Researcher: The target is a protein-tyrosine-phosphatase from Alphaproteobacteria.

Target sequence: MFEIAAVPLERGTLGVAPLPGHESSLATDVETIRDWGAAAVVSMTPTEEMQRLGAQDLPIALDAAGIIWHALPITDFGAPQAASDAQWANLSRALHAELDAGRKVLLHCRGGRGRSGMVALRLMVERGVDPASALAELRTLRPGAVETEAQLAWATAGVP

Starting minibinder: METYEEQVKRIEKEIDEVYDIAKIIVVLMQKGINPEELKKVFNFLLEEYQKLTEELEKLIKENQ

The two are predicted to dock like this:
């Protein structure tokens, strides 16, 4: 069942969730996202993965709901490549602006643990949360968050 | 003879099978169960996952 793990921050809230529309209807899951109050949604699932899992219409459905959609495609079990550094710099700046305004940002991948947990951890660390404390908190709120050593390394490299 | 659609479905099934096993290995490693040995198994599964996803992407691209 589609469920959002909310990670409250000093300002704003992160959400971590599985792929909307994969295990339940896309319309129902987008309504859950809207009711949760997401200002933006970031998809770590590449376009071809979203198509394979039946969620290809997620960006259209989010747009219709007035929710900003961002793509940060990452292969499952992986982390962003160095070639993506500029893309992350631009995206994270936008996401931090949403959070600074007290708004909610939803992060999702396929299962809502590995890739989305990694990005959630990265944003927490970039906002000054101690990496070990951030990981422990995140895993309390979403058990199993951050699945690989590469994901942990990328996320903690964001220490200010 | 395998059609395009049959090839896609076969590779997708293989991807999902490797995915399911890899998820189990991650859980076991996070629990501290044989993490050094299971890391070797996990690395093998990641290589298979990568090969299968690249095969699928190539197949789809060639059919466009």
């Amino acid at each position: 069942m589609f469920e959002i793990a909310a990670v409250p921050l000093e300002r704003g809230t992160l959400g971590v969730a599985p792929l909307p529309g994969h295990e339940s209807s896309l319309a129902t899951d987008v309504e859950t996202i809207r009711d949760w109050g997401a200002a933006a949604v970031v998809s770590m699932t590449p376009t071809e993965e979203m198509q394979r899992l039946g969620a290809q219409d997620l960006p259209i459905a989010l747009d219709a709901a007035g929710i900003i959609w961002h793509a940060l495609p990452i292969t499952d079990f992986g982390a962003p490549q160095a070639a993506s550094d500029a893309q992350w710099a631009n995206l994270s700046r936008a996401l931090h602006a949403e959070l600074d305004a007290g708004r909610k940002v939803l992060l999702h991948c396929r299962g809502g643990r590995g890739r989305s947990g990694m990005v959630a951890l990265r944003l927490m660390v970039e906002r000054g949360v101690d990496p070990a404390s951030a990981l422990a908190e995140l895993r309390t709120l979403r058990p199993g968050a951050v699945e690989t050593e590469a994901q942990l390394a990328w996320a903690t490299a964001g220490v200010p | 003879m395998e059609t395009y659609e049959e090839q896609v479905k076969r590779i997708e099934k293989e991807i999902d099978e490797v995915y399911d096993i890899a998820k189990i290995i991650v859980v076991l490693m996070q629990k501290g169960i044989n993490p050094e040995e299971l890391k070797k198994v996990f690395n093998f599964l990641l290589e298979e996952y990568q090969k299968l996803t690249e095969e699928l992407e190539k197949l789809i691209k060639e059919n466009q």

Modeller: Structures and outcomes here are computed, not measured, with each effect judged by comparing predicted interfaces.

Researcher: The first variant makes the binder edits Glu12→Asp and Leu46→Phe. Glu12, in helix 1, rests against target Arg52, and Leu46, in helix 2, against target Phe77. What happens?

Modeller: It ranks better and becomes the incumbent, the design that subsequent edits build on. Asp12 keeps the Arg52 contact and adds a salt bridge, while Phe46 still meets Phe77. The shorter acid may place its charge better, and an aromatic ring may suit Phe77, but their contributions cannot be separated.

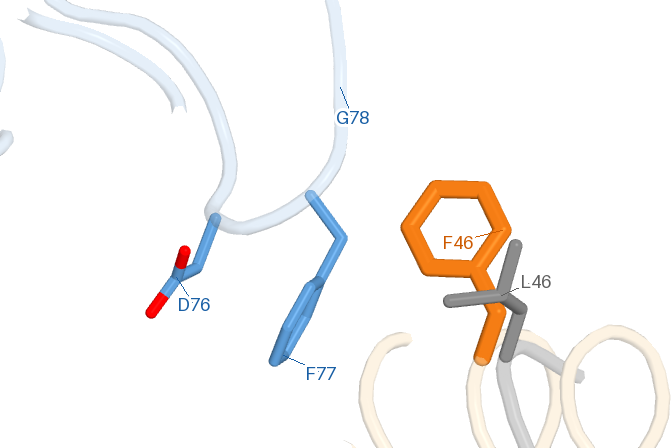
Leu46→Phe beside target Asp76, Phe77 and Gly78, with the old side chain gray, the new one orange and target residues blue. Dashes in these pictures mark polar contacts in a single prediction; the text follows the consensus of the predictions, so the two can differ.

Researcher: What about Ala22→Lys in helix 1 with Phe46→Tyr? Both existing residues touch target Phe77.

Modeller: The ranking is about level, so the incumbent stays. Both positions still touch Phe77, and Lys22 forms salt bridges with target Asp76 and Glu147. However, the binder shifts, and its Ile15 and Asp16 lose their contact and salt bridge, respectively, with target Arg52. Gains and losses may cancel.

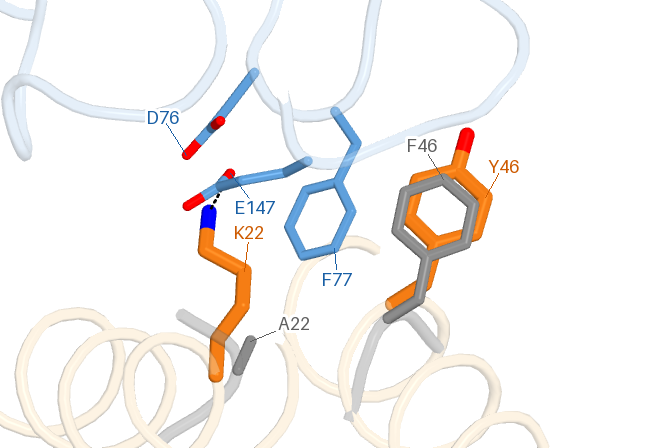
Ala22→Lys and Phe46→Tyr near target Asp76, Phe77 and Glu147, with the old binder overlaid on the new pose.

Researcher: In helix 2, Tyr49 lies against target Asp76 and Gln50 grazes target Thr75. How do Tyr49→Lys and Gln50→Thr fare?

Modeller: They are predicted to diminish binding greatly, and no reliable binding position emerges. Lysine might seem a natural partner for an aspartate, but the tyrosine's broad ring may matter more.

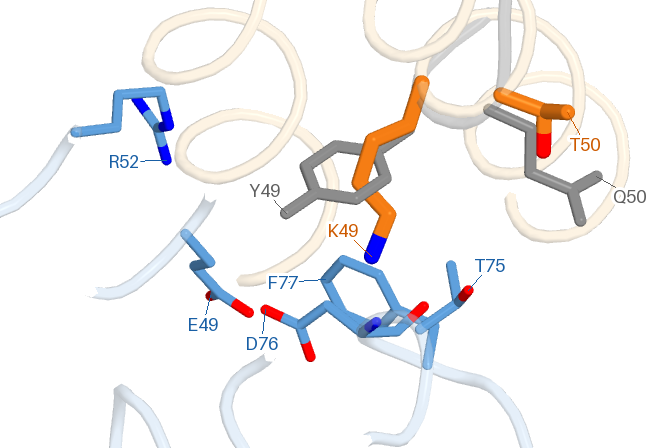
Tyr49→Lys and Gln50→Thr, overlaid on the earlier pose near target Thr75 and Asp76.

Researcher: Suppose Ala22→Lys comes with Leu45→Ala. Ala22 contacts target Phe77, while Leu45, in helix 2, has no consistent partner on the target.

Modeller: That ranks far worse, with the binder's placement uncertain. Since Lys22 is tolerated in the earlier pairing, suspicion falls on trimming Leu45, which may support the binder's own helices.

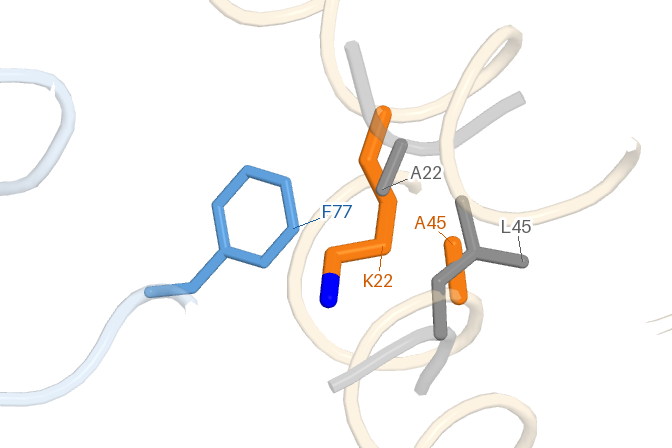
Ala22→Lys and Leu45→Ala beside target Phe77.

Researcher: And Tyr19→Asp with Phe46→Tyr? Tyr19, in helix 1, lies across target Asp76, Phe77 and Arg110, and Phe46 meets Phe77.

Modeller: This variant is inferior by the score. Tyr46 keeps its contact, and salt bridges link binder Asp19 to target Arg110 and binder Lys23 to target Asp76. But Asp19 also sits near the target's acidic Glu49 and Asp76, so repulsion and the missing ring plausibly outweigh those gains.

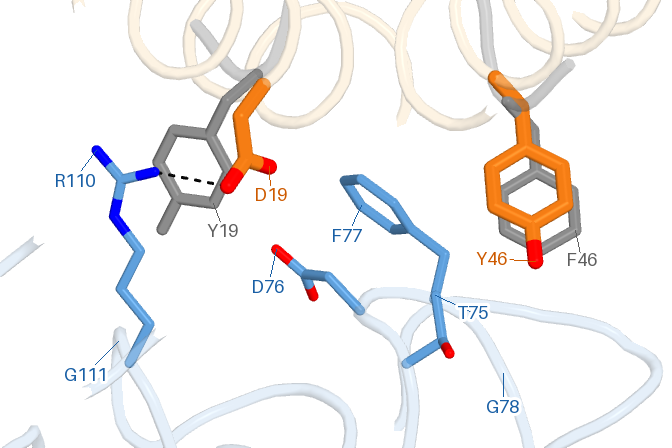
Tyr19→Asp and Phe46→Tyr among target Asp76, Phe77 and Arg110.

Researcher: Phe42, in helix 2, touches target Phe77 and Thr148, and Tyr49 touches target Asp76. What do Phe42→Arg and Tyr49→His do?

Modeller: They are predicted to be very harmful, leaving no trustworthy model of the complex. Both make the surface around target Phe77 more polar, which probably suits its nonpolar ring poorly.

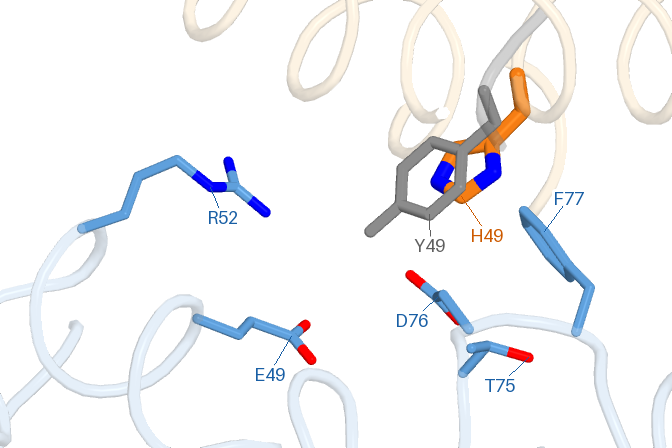
Tyr49→His near target Thr75, Asp76 and Phe77.

Researcher: Consider Asp16→Trp and Lys23→Tyr in helix 1. Asp16 forms salt bridges with target Arg52 and Arg110, while Lys23 pairs with target Glu147 and touches target Phe77.

Modeller: The variant is predicted to bind much more weakly and cannot be placed with confidence. Neutral aromatic side chains cannot keep those salt bridges, and their bulk may also be hard to accommodate.

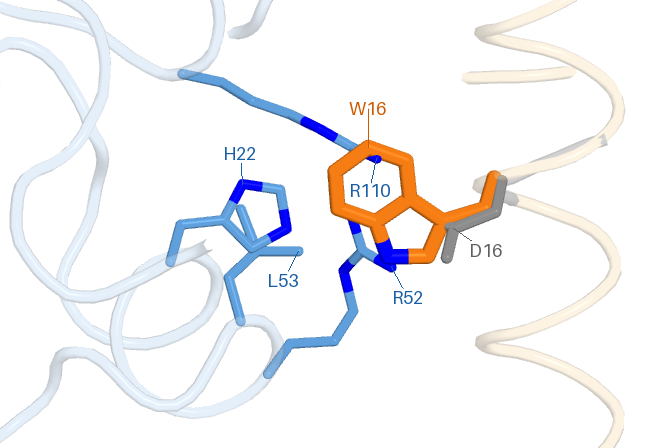
Asp16→Trp, overlaid on the earlier pose near target Arg52 and Arg110.

Researcher: What follows from Ile21→Leu with Ala22→Lys? Ile21 makes no lasting target contact, and Ala22 sits against target Phe77.

Modeller: The pair is predicted to boost binding, and both edits enter the incumbent. Lys22 lies along Phe77 and bridges to target Asp76 and Glu147. Lysine seems well matched here, offering a hydrocarbon stem to the ring and a positive tip to the acids. Binder Lys23 gives up Phe77 and its Glu147 salt bridge, while binder Gln30 and Tyr49 gain contacts with target Arg139 and Phe77, respectively. Leu21 stays off the target, so any contribution from it is probably indirect.

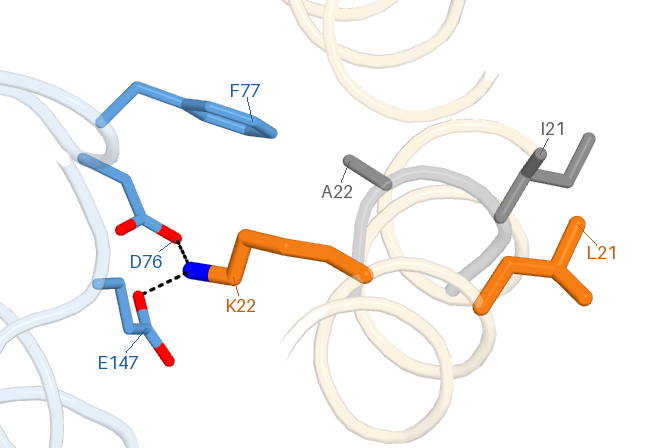
Ile21→Leu and Ala22→Lys with target Asp76, Phe77 and Glu147.

Researcher: Next come Met29→Lys and Phe46→Tyr. Met29, in helix 1, has no regular target contact, and Phe46 leans on target Phe77.

Modeller: This ranks far worse than the new incumbent. Lys29 stays clear of the target and Tyr46 still meets Phe77, though binder Lys22 loses its packing against target Glu147. These small contact changes do not explain so large a drop.

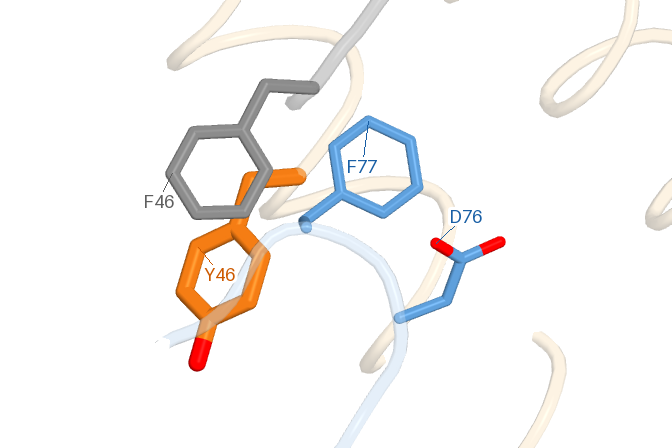
Phe46→Tyr beside target Asp76 and Phe77.

Researcher: How about Val18→Ile with Tyr19→Asp? Val18 just brushes target Phe77. Tyr19 now rests on target Arg110 and hydrogen-bonds to the backbone of target Gly111.

Modeller: The variant is far inferior by the score, and its docking is unresolved. Aspartate again removes the ring and brings negative charge to a partly acidic patch, a likely cause, although Ile18 may contribute.

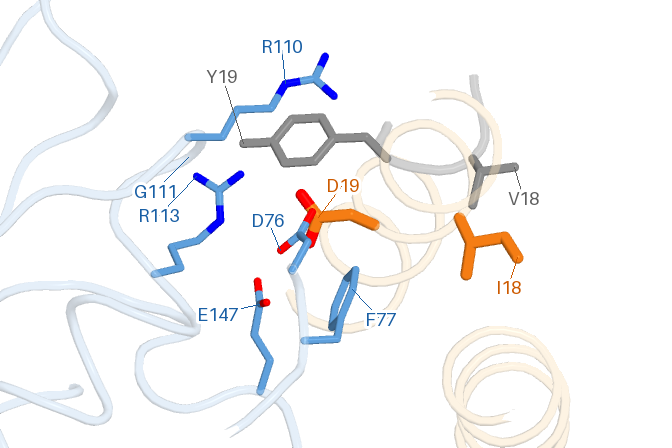
Val18→Ile and Tyr19→Asp near target Phe77, Arg110 and Gly111.

Researcher: Leu45 now skims target Phe77, and Tyr49 covers target Asp76 and Phe77. What of Leu45→Ala with Tyr49→Phe?

Modeller: Together they are predicted to diminish binding sharply, with no dependable contacts to inspect. Phenylalanine lacks only tyrosine's hydroxyl, so that group may matter, but Leu45→Ala also appears in an earlier large drop and could be responsible.

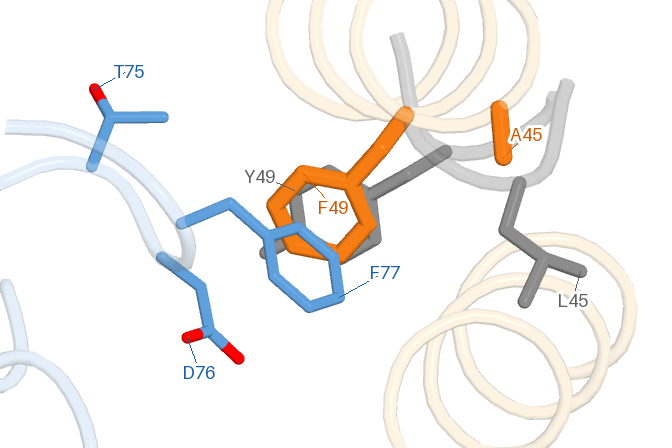
Leu45→Ala and Tyr49→Phe near target Thr75, Asp76 and Phe77.

Researcher: What do Tyr19→Asp and Phe46→Tyr do in this incumbent, where Tyr19 engages target Arg110 and Gly111, and Phe46 target Phe77?

Modeller: Here they rank far worse, and the binder finds no clear position. The same pair costs less before Leu21 and Lys22 arrive, suggesting that an edit's price depends on its neighbours.

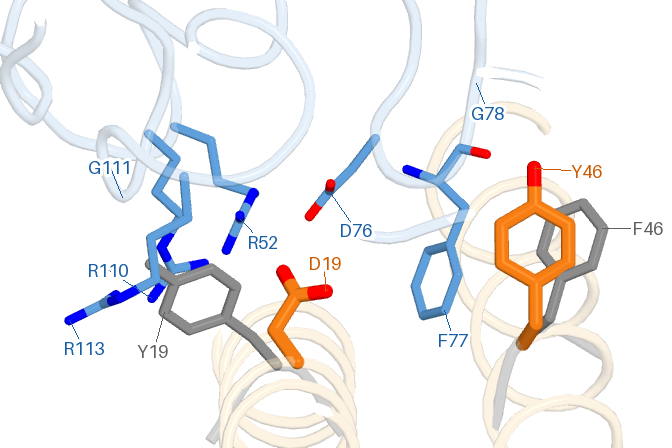
Tyr19→Asp and Phe46→Tyr, overlaid on the earlier pose near target Phe77, Arg110 and Gly111.

Researcher: Take Lys23→Ser with Leu45→Ala. Lys23 now sits near target Arg113, another positive charge, and Leu45 lightly contacts target Phe77.

Modeller: That variant is predicted to bind more weakly. Ser23 settles against Arg113 and Ala45 leaves the target. Despite some new contacts elsewhere, target Arg52 loses its packing with binder Asp12 and Ile15 and its salt bridge with binder Asp16, which may cost more than relieving the repulsion saves.

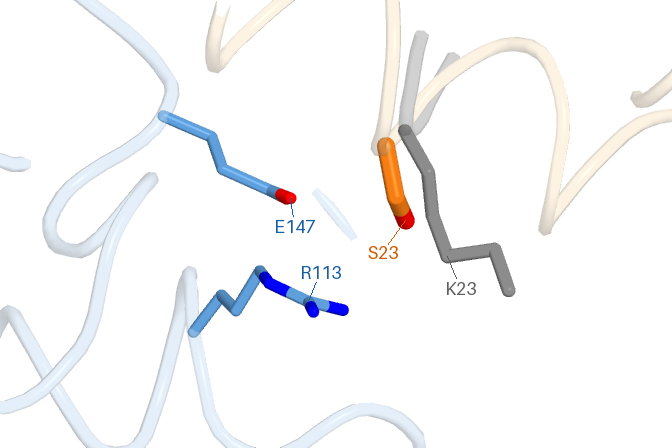
Lys23→Ser near target Arg113 and Glu147.

Researcher: And if Lys23→Ser, beside target Arg113, accompanies Phe42→Met? Phe42 presses against target Phe77 and Thr148.

Modeller: The combination is predicted to be strongly harmful. Ser23 hardly reaches Arg113, and Met42 only grazes Phe77. Binder Ile15 and Asp16 again lose their interactions with target Arg52, so the interface may be loosening in separate places at once.

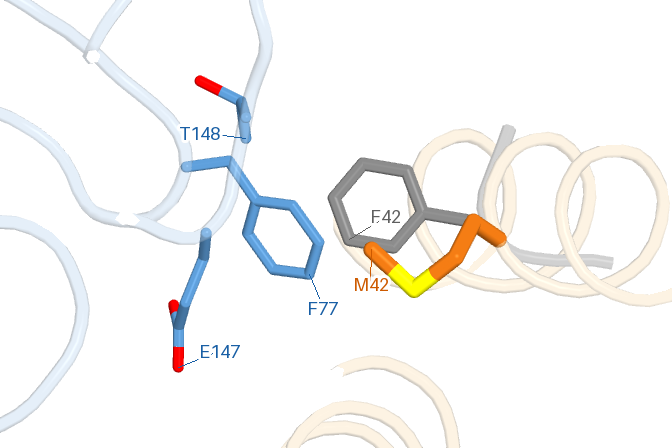
Phe42→Met near target Phe77, Glu147 and Thr148.

Researcher: What about Tyr19→Glu and Lys22→Met? Tyr19 contacts target Arg110 and Gly111, while Lys22 links target Asp76 and Glu147 alongside Phe77.

Modeller: They rank far worse, without a credible bound arrangement. Methionine resembles lysine's stem but lacks its charge, and glutamate adds an acid nearby. Both plausibly make the target's acidic residues harder to approach.

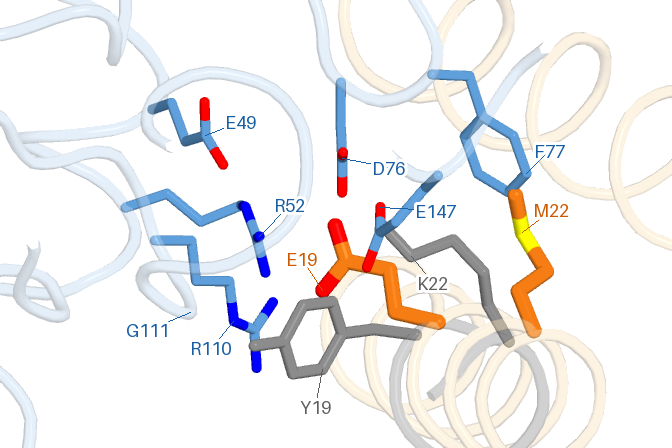
Tyr19→Glu and Lys22→Met, overlaid on the earlier pose near target Asp76, Arg110 and Glu147.

Researcher: Asp12 pairs with target Arg52, and Asp16 with target Arg52 and Arg110. How do Asp12→Glu and Asp16→Leu compare?

Modeller: The result is much inferior by the score, and the binding geometry is uncertain. Glu12 restores a residue that makes no salt bridge in the starting design, and Leu16 cannot make one, so the arginines probably lose their charged partners.

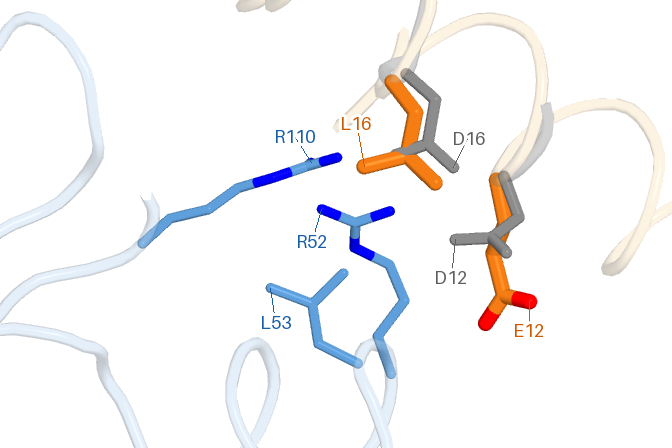
Asp12→Glu and Asp16→Leu, overlaid on the earlier pose near target Arg52 and Arg110.

Researcher: Consider Tyr49→Leu with Leu56→Gln in helix 2. Tyr49 lies over target Asp76 and Phe77, and Leu56 makes glancing contact with target Arg52.

Modeller: This variant is predicted to bind far more weakly, with no settled placement. Leucine may be a poor substitute for tyrosine's flat ring and hydroxyl, though the polar Gln56 could also disturb packing.

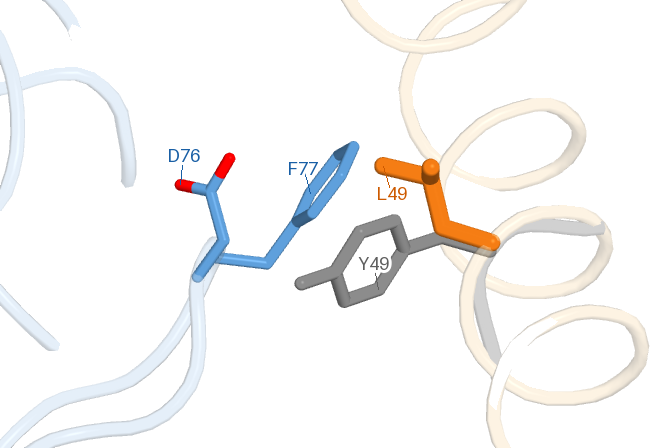
Tyr49→Leu, overlaid on the earlier pose near target Asp76 and Phe77.

Researcher: What if Tyr49→Leu, at that same site, comes with Gln30→Tyr in helix 1? Gln30 touches target Arg139 and Gly144 and hydrogen-bonds to the target backbone at Gly144, Ala145 and Val146.

Modeller: It also ranks far worse, and its contacts cannot be read reliably. Tyrosine is unlikely to reproduce the hydrogen bonds of glutamine's amide, but the shared Tyr49→Leu edit could account for both drops.

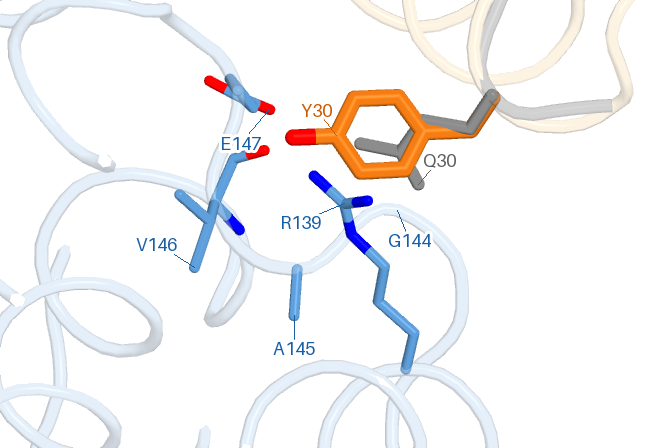
Gln30→Tyr, overlaid on the earlier pose near target Arg139, Gly144, Ala145 and Val146.

Researcher: How do Phe42→Met and Phe46→Tyr fare together? Both phenylalanines contact target Phe77, and Phe42 also meets target Thr148.

Modeller: The variant is superior by the score and becomes the incumbent. Met42 and Tyr46 both sit against Phe77, binder Val18 joins them, and binder Lys39 gains packing against target Glu149. Flexible methionine and the larger tyrosine may fit around Phe77 jointly, since neither edit brings an improvement in its other pairings.

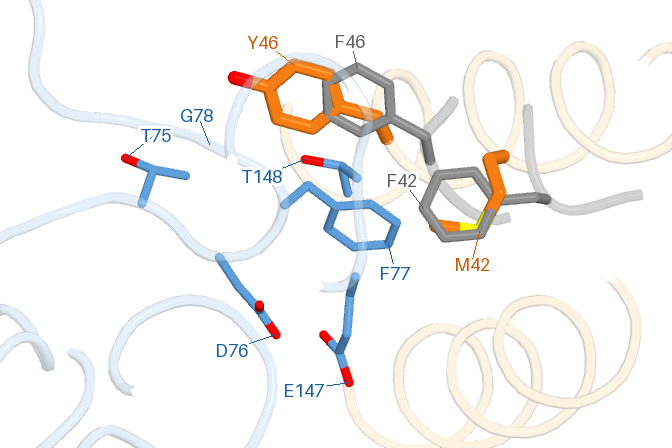
Phe42→Met and Phe46→Tyr near target Asp76, Phe77 and Thr148.

Researcher: Which design is best overall?

Modeller: This incumbent, which ranks far better than the start. It carries Glu12→Asp, Ile21→Leu, Ala22→Lys, Phe42→Met and, by way of phenylalanine, Leu46→Tyr.

Final sequence: METYEEQVKRIDKEIDEVYDLKKIIVVLMQKGINPEELKKVMNFLYEEYQKLTEELEKLIKENQ

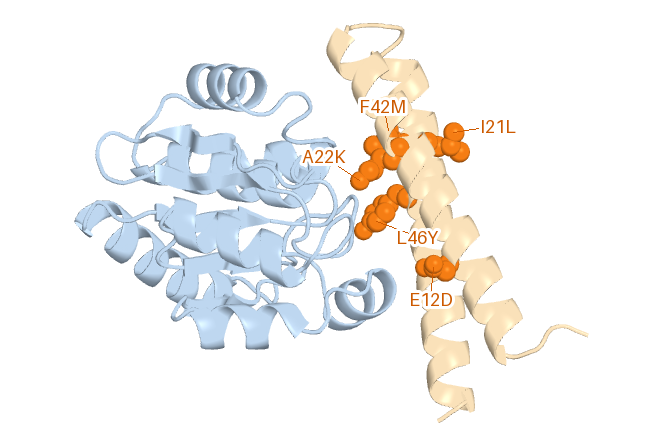
The final complex, with the target pale blue, the binder pale orange and side chains that differ from the start as orange spheres.

Researcher: What does this target want from a binder?

Modeller: The predictions favor a largely nonpolar cradle for target Phe77, built from binder Val18, Met42, Leu45, Tyr46, Tyr49 and the stem of Lys22, with positions 42 and 46 chosen together. Around it they favor complementary charges: aspartates at binder positions 12 and 16 for target Arg52, the latter also reaching target Arg110, lysine at 22 for target Asp76 and Glu147, and lysine at 39, never varied, for target Glu149. In the best design, binder Tyr19 rests on target Arg110 and hydrogen-bonds to target Arg113, while binder Gln30 bonds to the target backbone at Gly144 and Val146.

They disfavor acids at binder position 19, hydrophobic replacements for Asp16, trimming Leu45 and replacing Tyr49. Even variants that remove the apparent repulsion at binder Lys23 rank worse. Because every variant pairs its edits, these preferences are inferences, but they suggest that a new salt bridge pays off only when the surrounding contacts largely survive.